Biochemist: An exposed leucine sits on a strand of our target, a thioesterase superfamily protein from a Euryarchaeota archaeon, near charged loops and a helix. Our binder is an antibody Fv, numbered sequentially along each chain.

Target: MRLDHDLVSSVLKTDGFLRSFKLLGSTIKHDSVQIVIELTDNLLRVGSIMNGGAIATIIDFAGGLAVMNDESVLNEVTTNLSIQYISPVSKGPVTVDAKVLKRGKTISFVQIDIHDADHVLCATALGTWFIFR

Starting design: VH: DVQLQESGPSLVKPSQTLSLTCSVTGDLRIVNILSWIRKFPGNRLEYMGYVSKSGYTYYNPSLKSRISITRDTSKNQYYLDLNSVTTEDTATYYCANDDLDYWGQGTLVTVSA VL: DIVLTQSPATLSVTPGNSVSLSCRASQSVSDFLHWYQQKSHESPRLLIKAATTRMSGIPSRFSGSGSGTDFTLSINSVETEDFGMYFCQQDLKQPYTFGGGTKLEIK

Computed backbone of the complex, before any changes:
């Protein structure tokens, strides 16, 4: 599939779960996807920091996008995510950077990083996706 | 519940910059994005762009580099600047929230020599 | 840009009769199609969100239907306060776009 900003926006808006994320921008390169979201009140937990589940969700989404940005890929499913929650996300916009480490025949490997408005690394993840061609 | 109010000059000369203010009161939690929309004579509506509460912007390509949308969070005010106006920029200008469900009352701006 | 084509441009109706207004998108907008009413000297008023969801305070005589490219706003038993302009608007893809409008007027 060949991604562009409009397709990323469309996928977020049409997904019943992901539509709670407000997309501000995206940059798509061959082996990387960056998305920028607003830190809206519905993403916060008690204590006014971004919910850890919301962080995991946007990580999974961004990693899947990076894998899907390959014309030979029909679909993908997440097989593993390992997330380190390094610092609280208390200030938006939130930047999500997904970088493909390797495009295997059946498994792809992606690193995903989350930065807050001050460019502080707040979360980092490694994940694997099963590829359908 | 939120109230939006547009303000600014009603008459602007060609080649000048059109500058408008949107003031927001009430429940600010439902204004994560502030949009500007204009309605031309003849009832054509155009989405101009937005600024988010964190300062991220989107501009309609039809306005190219003429448009700037900014904000002052300490005043709960949002600003539209449209450069190098012509008579074709004569319209009623509105601000609206995220989902375009709360609109200001609109302000008519006439561009005339 | 996604073009929204509204028809008819003008619809003349006797109060008490029912009408349907059409909005057609140049490409699928899923259910990201919204209906607005605008009376003279007022700002647009959101009537129907996401093709079918009537907003709080909107009379039940208003209903919306459709998905993808073809959408309909129905007004059952038009009342005198319903006369004015009606616009559809899509927010699936930037730039957001509006239809050209349908003027509902007394016959």
């Amino acid at each position: 599939m060949r991604l562009d900003h409009d397709l990323v926006s469309s996928v977020l808006k049409t997904d019943g779960f992901l539509r709670s994320f407000k997309l501000l921008g995206s940059t798509i390169k061959h082996d990387s996807v960056q998305i920028v979201i607003e830190l809206t009140d519905n993403l916060l937990r008690v204590g006014s920091i971004m919910n850890g589940g919301a962080i995991a969700t946007i990580i999974d989404f961004a990693g899947g996008l990076a894998v899907m940005n390959d014309e030979s890929v029909l679909n993908e499913v997440t097989t593993n995510l390992s997330i380190q929650y390094i610092s609280p996300v208390s200030k938006g916009p939130v930047t999500v950077d997904a970088k493909v480490l390797k495009r295997g025949k059946t498994i792809s490997f992606v690193q995903i990083d989350i930065h807050d408005a001050d460019h502080v690394l707040c979360a980092t993840a490694l994940g694997t996706w099963f590829i359908f061609r | 519940d939120v109230q939006l109010q547009e303000s600014g000059p009603s008459l602007v000369k060609p080649s000048q910059t059109l500058s408008l203010t949107c003031s927001v009161t009430g429940d600010l939690r439902i204004v994560n994005i502030l949009s500007w929309i204009r309605k031309f004579p003849g009832n054509r509506l155009e989405y101009m762009g937005y600024v988010s509460k964190s300062g991220y912007t989107y501009y309609n390509p039809s306005l190219k580099s003429r448009i700037s949308i900014t904000r002052d969070t300490s005043k709960n005010q949002y600003y539209l600047d449209l450069n190098s106006v012509t008579t074709e920029d004569t319209a009623t200008y509105y601000c609206a929230n995220d989902d375009l469900d709360y609109w200001g009352q609109g302000t008519l701006v006439t561009v005339s020599a | 840009d996604i073009v929204l084509t509204q028809s008819p441009a003008t619809l003349s109706v006797t109060p008490g009769n029912s009408v349907s207004l059409s909005c057609r998108a140049s490409q699928s907008v899923s259910d990201f199609l919204h209906w607005y009413q605008q009376k003279s000297h007022e700002s647009p008023r959101l009537l129907i969100k996401a093709a079918t969801t009537r907003m709080s305070g909107i009379p039940s005589r208003f209903s919306g239907s459709g998905s993808g490219t073809d959408f309909t706003l129905s007004i059952n038993s038009v009342e005198t306060e319903d006369f004015g302009m009606y616009f559809c608007q899509q927010d699936l893809k930037q730039p957001y776009t509006f239809g050209g409008g349908t003027k509902l007027e007394i016959k």

Structural biologist: Every structure and binding verdict here comes from computation, not measurement.

Biochemist: Round one is heavy Y56W and D98N with light S30T. Tyr56 lies against the target's Leu24, Gly25 and Val36, Asp98 pairs with its Lys22, and Ser30 has no steady partner. Weaker than the starting incumbent, or stronger?

Structural biologist: Much weaker, the prediction says, with no reliable pose. Extra bulk against the strand or the lost charge pair could be responsible.

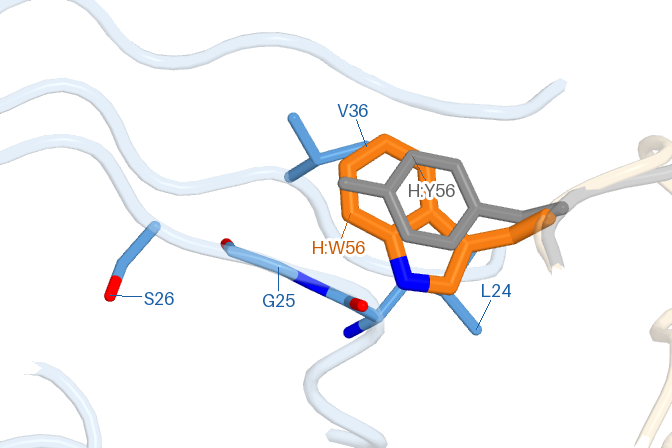
Heavy Y56W on the earlier pose near target Leu24, Gly25 and Val36, with the old side chain gray, the new orange and the target blue. Each close-up shows one of several predicted models, with close polar atoms joined by dashes; the description keeps to bonds found in a majority of the models.

Biochemist: Round two is heavy Y56H with light D91E and K93L. Besides Tyr56's strand contacts, this involves Asp91's backbone hydrogen bond to target Lys13 and Lys93's salt bridge to target Asp6. An improvement?

Structural biologist: No, a predicted regression. Placement is uncertain, but histidine offers less packing surface and leucine cannot pair charges.

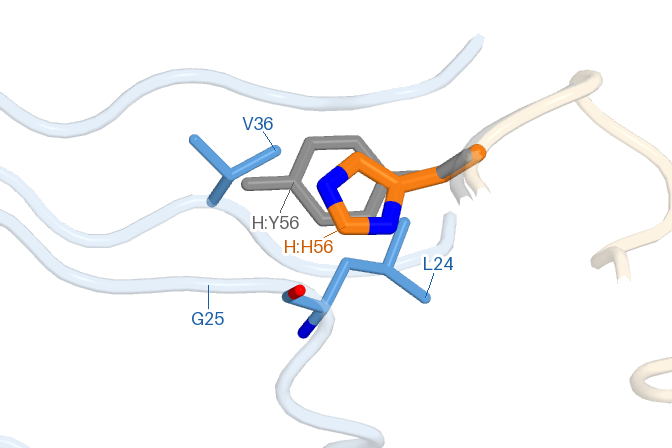
Heavy Y56H beside target Leu24, Gly25 and Val36.

Biochemist: Round three is heavy K53N and S54K with light D91W. Lys53 pairs with target Asp41, Ser54 hydrogen-bonds to target Glu38, and Asp91 holds Lys13. Would ordering this give me a better binder?

Structural biologist: No, a far worse one is expected. No convincing complex emerges; the bulkier replacements may not fit.

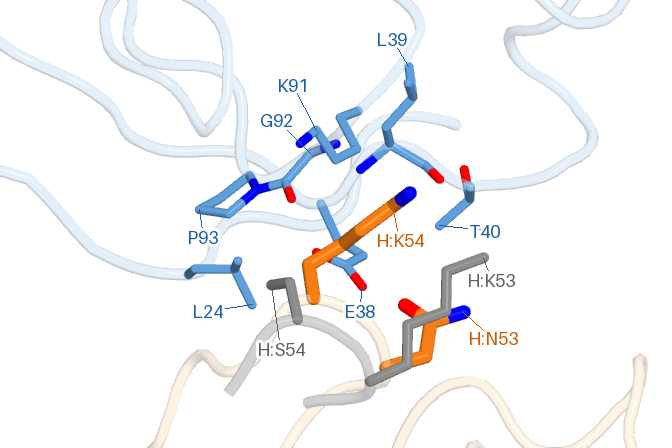
Heavy S54K and K53N on the earlier pose near target Leu24, Glu38 and Pro93.

Biochemist: Round four is heavy Y56F with light F32Y and Y96R. Tyr56 covers the strand, Phe32 rests on the target's helical Lys13 and Thr14, and Tyr96 grazes Lys13. Weaker or stronger?

Structural biologist: Most likely much weaker, with the pose unresolved. Arginine might repel Lys13, but nothing isolates that effect.

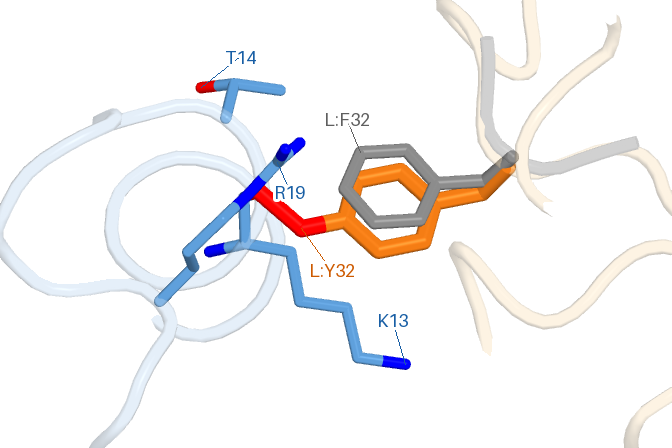
Light F32Y beside target Lys13, Thr14 and Arg19.

Biochemist: Round five is heavy S52D and Y56E with light Y96L. Ser52 and Tyr56 both touch target Leu24, while Tyr96 skims Lys13. Does binding improve?

Structural biologist: No, a large regression is predicted, without a dependable pose. Carboxylates probably suit that greasy leucine poorly, especially with the target's Glu38 nearby.

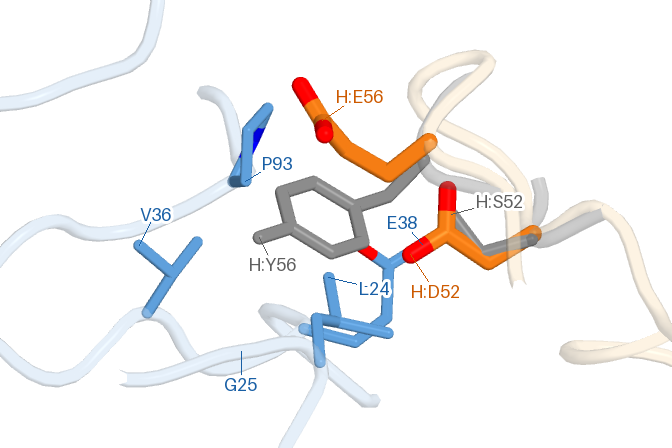
Heavy Y56E and S52D on the earlier pose near target Leu24, Val36 and Glu38.

Biochemist: Round six is heavy I33D with light K93D and Y96H. Ile33 leans on target Lys22, Lys93 pairs with Asp6, and Tyr96 brushes Lys13. Worth ordering?

Structural biologist: No, it models as far worse and cannot be placed reliably. Reversing the charge facing Asp6 plausibly turns attraction into repulsion.

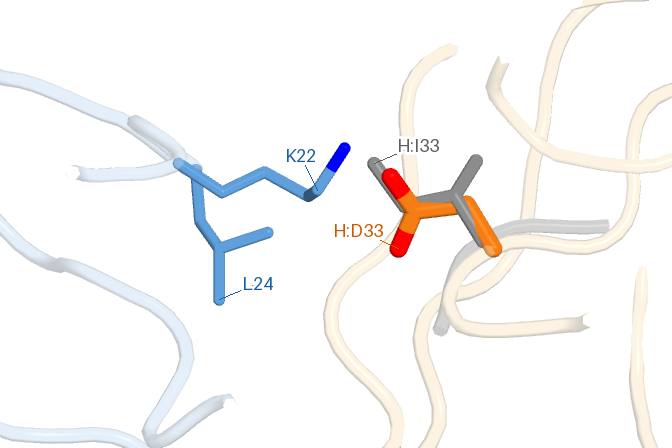
Heavy I33D on the earlier pose near target Lys22 and Leu24.

Biochemist: Round seven is heavy Y56F with light L92I and Y96F. The tyrosines meet the strand and the edge of Lys13, respectively, and Leu92 touches target Ser10. Weaker or stronger?

Structural biologist: Much weaker, by prediction, and the docking is doubtful. The tyrosine hydroxyls may matter, though the contacts don't explain such a drop.

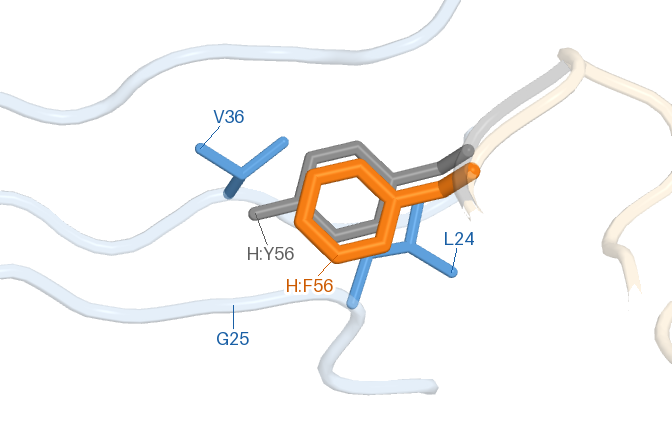
Heavy Y56F beside target Leu24, Gly25 and Val36.

Biochemist: Round eight is heavy Y50R and S54A with light L92V. Tyr50 grazes Leu24, Ser54 bonds to Glu38 and touches target Pro93, and Leu92 meets Ser10. Any improvement?

Structural biologist: No, a steep computed regression, with no trustworthy pose. Arginine beside Leu24 may be costly, and alanine and valine supply less surface.

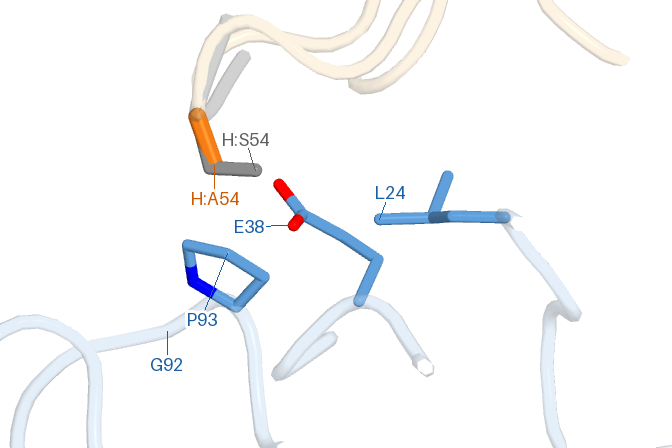
Heavy S54A on the earlier pose near target Leu24, Glu38 and Pro93.

Biochemist: Round nine is heavy S54V with light F32V and L92I. Ser54 bonds to Glu38, Phe32 covers Lys13 and Thr14, and Leu92 meets Ser10. Would I get a better binder?

Structural biologist: Yes, far better in the prediction, and it becomes the incumbent. Val54 gives up the Glu38 bonds to nestle against Leu24, Val36 and Pro93, probably a hydrophobic pocket. Val32 stays on Lys13, while Ile92 touches Thr14 and bonds to Ser10 through its backbone. Heavy Tyr50 gains a hydrogen bond to target His5, and heavy Ser52 to Leu24's backbone. L92I also appears in round seven, so credit belongs to the combination.

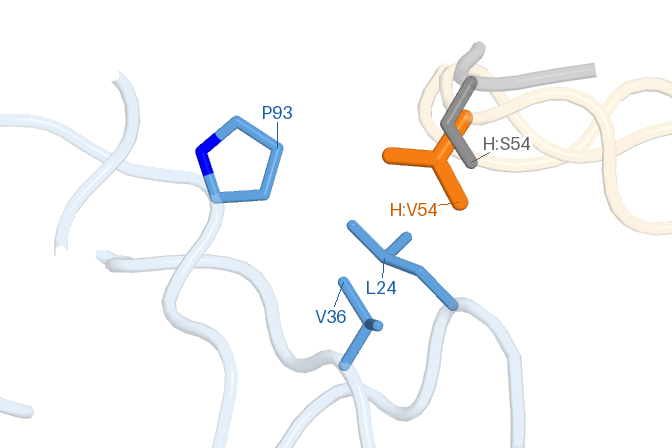
Heavy S54V beside target Leu24, Val36 and Pro93, with the old binder laid onto the new pose.

Biochemist: Round ten is heavy N32D, S52R and Y56S. Asn32 skims Lys22, Leu24 and Glu38, Ser52 bonds to Leu24, and Tyr56 now lies on His5 and Gly25. Weaker than the incumbent, or stronger?

Structural biologist: Much weaker, most likely, with no settled pose. Arginine probably crowds the strand, and serine cannot replace a ring's packing.

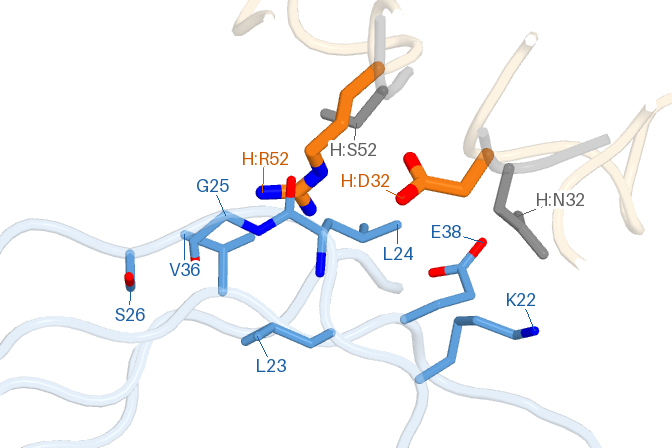
Heavy S52R and N32D on the earlier pose near target Lys22, Leu24 and Glu38.

Biochemist: Round eleven is light S30N, A50F and Q94N. Ser30 grazes Thr14, Ala50 has no steady partner, and Gln94's backbone bonds to Asp6. An improvement?

Structural biologist: Yes, a predicted improvement, and all three carry forward. Asn30 settles on Thr14, Phe50 reaches the target's loop residue Arg19, and Asn94 both touches and hydrogen-bonds to Asp6. Aromatic rings stack well on arginine, so the added coverage plausibly helps.

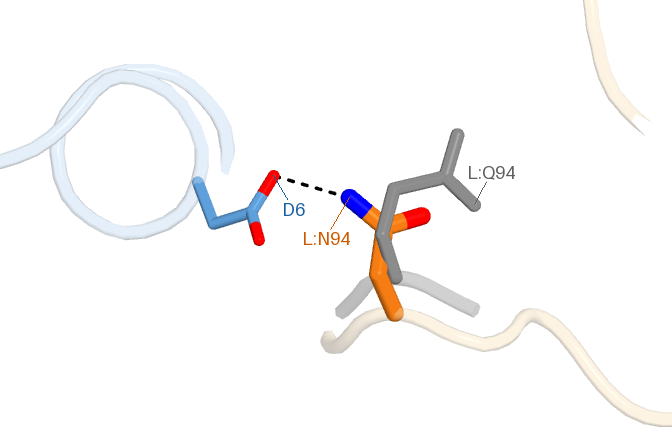
Light Q94N beside target Asp6.

Biochemist: Round twelve is light N30E, D91A and I92M. Asn30 and Ile92 touch Thr14, and Asp91 now also forms a salt bridge with Lys13. Should I order it?

Structural biologist: No, expect a far worse binder. Glu30 and Met92 keep their contacts and Ala91 keeps the backbone bond, so the missing salt bridge is the leading suspect.

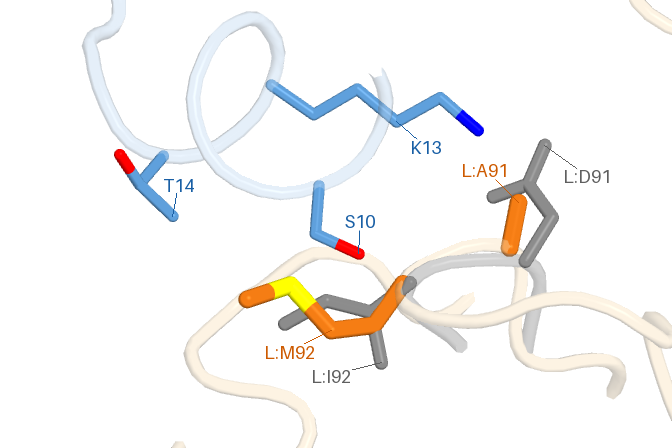
Light I92M and D91A beside target Ser10, Lys13 and Thr14.

Biochemist: Round thirteen is heavy Y50F with light F50I and D91G. Heavy Tyr50 bonds to His5, light Phe50 covers Arg19, and Asp91 pairs with Lys13. Weaker or stronger?

Structural biologist: Much weaker, as modelled. Ile50 still meets Arg19, but the His5 bond and Lys13 salt bridge vanish, as does heavy Arg29's pairing with Asp41. Echoing round twelve, this suggests Asp91's charge matters.

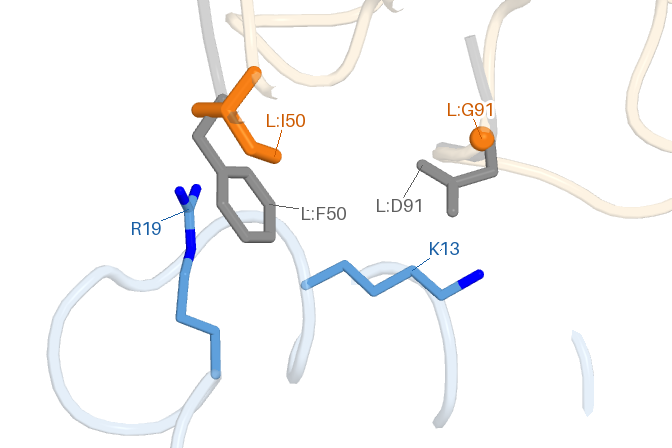
Light D91G and F50I beside target Lys13 and Arg19.

Biochemist: Round fourteen is heavy I33F, V54Q and D98K. Ile33 brushes target Leu23, Val54 sits against Leu24 and Pro93, and Asp98 pairs with Lys22. Does binding improve?

Structural biologist: No, a large predicted regression, lacking a credible pose. Lysine facing Lys22 should repel, and glutamine probably suits the hydrophobic pocket poorly.

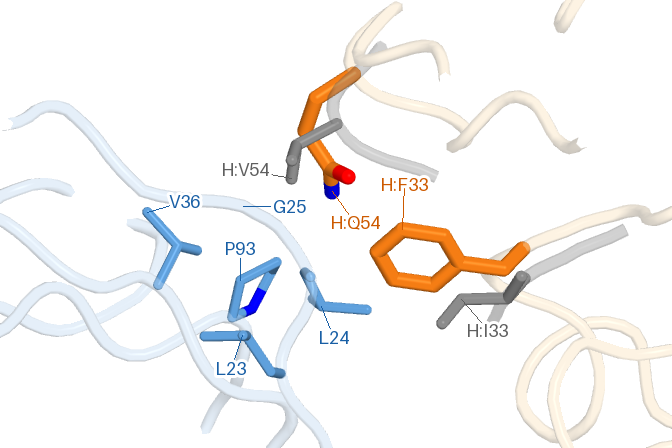
Heavy V54Q and I33F on the earlier pose near target Leu23, Leu24 and Pro93.

Biochemist: Round fifteen is heavy I30R, T57P and Y58L. None of the original residues steadily touches the target. Would ordering this get me a better binder?

Structural biologist: Yes, a better one is predicted, making it the incumbent. Only Leu58 even grazes the target, at His5, so contacts don't explain the gain. Proline might stiffen CDR-H2.

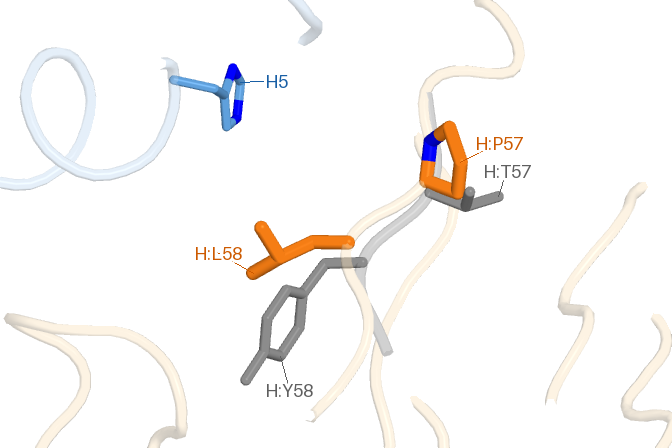
Heavy Y58L and T57P near target His5.

Biochemist: Round sixteen is heavy N32T and L58S with light Y96R. Asn32 rests on Glu38, Leu58 skims His5, and Tyr96 now hydrogen-bonds to Lys13. Weaker or stronger?

Structural biologist: Probably neither; they model as roughly equal, so the incumbent stays. Thr32 keeps Glu38 and Ser58 brushes Asp6. Arg96 brings like charge near Lys13 and heavy Asp99 loses its Lys22 salt bridge, but closer contact between light Asn94 and Asp6 may compensate.

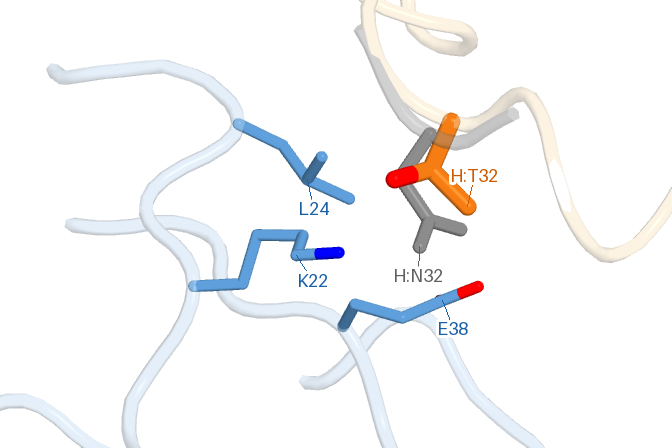
Heavy N32T near target Lys22, Leu24 and Glu38.

Biochemist: Which design is best overall?

Structural biologist: Round fifteen's, predicted to bind far better than the start, with a confidently modelled interface. It carries heavy I30R, S54V, T57P and Y58L, and light S30N, F32V, A50F, L92I and Q94N.

Final design: VH: DVQLQESGPSLVKPSQTLSLTCSVTGDLRRVNILSWIRKFPGNRLEYMGYVSKVGYPLYNPSLKSRISITRDTSKNQYYLDLNSVTTEDTATYYCANDDLDYWGQGTLVTVSA VL: DIVLTQSPATLSVTPGNSVSLSCRASQSVNDVLHWYQQKSHESPRLLIKFATTRMSGIPSRFSGSGSGTDFTLSINSVETEDFGMYFCQQDIKNPYTFGGGTKLEIK

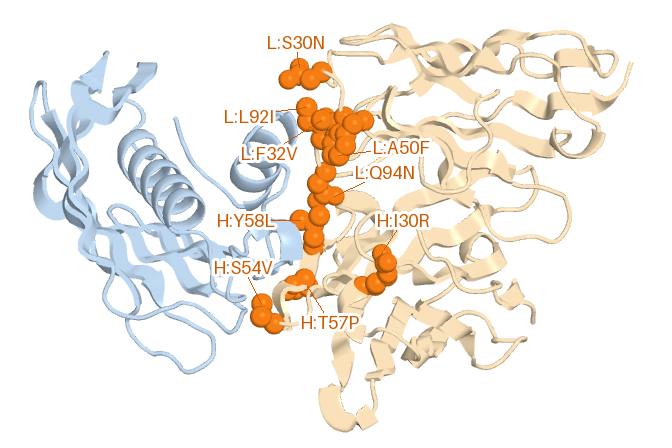
The whole final complex, target pale blue and binder pale orange, with side chains that differ from the start as orange spheres.

Biochemist: What does this target want from a binder?

Structural biologist: The predictions favor compact packing around its Leu24, with valine at heavy 54 and serine at heavy 52. They favor tyrosines at heavy 50 and 56 by its His5, and heavy Lys53 opposite its Glu38. Its basic residues attract carboxylates: light Asp91 for Lys13, heavy Asp98 and Asp99 for Lys22, and light Asp31 for Arg19, which light Phe50 also covers. Along its helix, light Asn30, Val32, Ile92 and Asn94 supply modestly sized side chains.

Edits come in groups, so individual credit is inferred. Still, the predictions argue against replacing heavy Tyr56, putting charged or long side chains at heavy 52 and 54, or removing the aspartates at light 91 and heavy 98.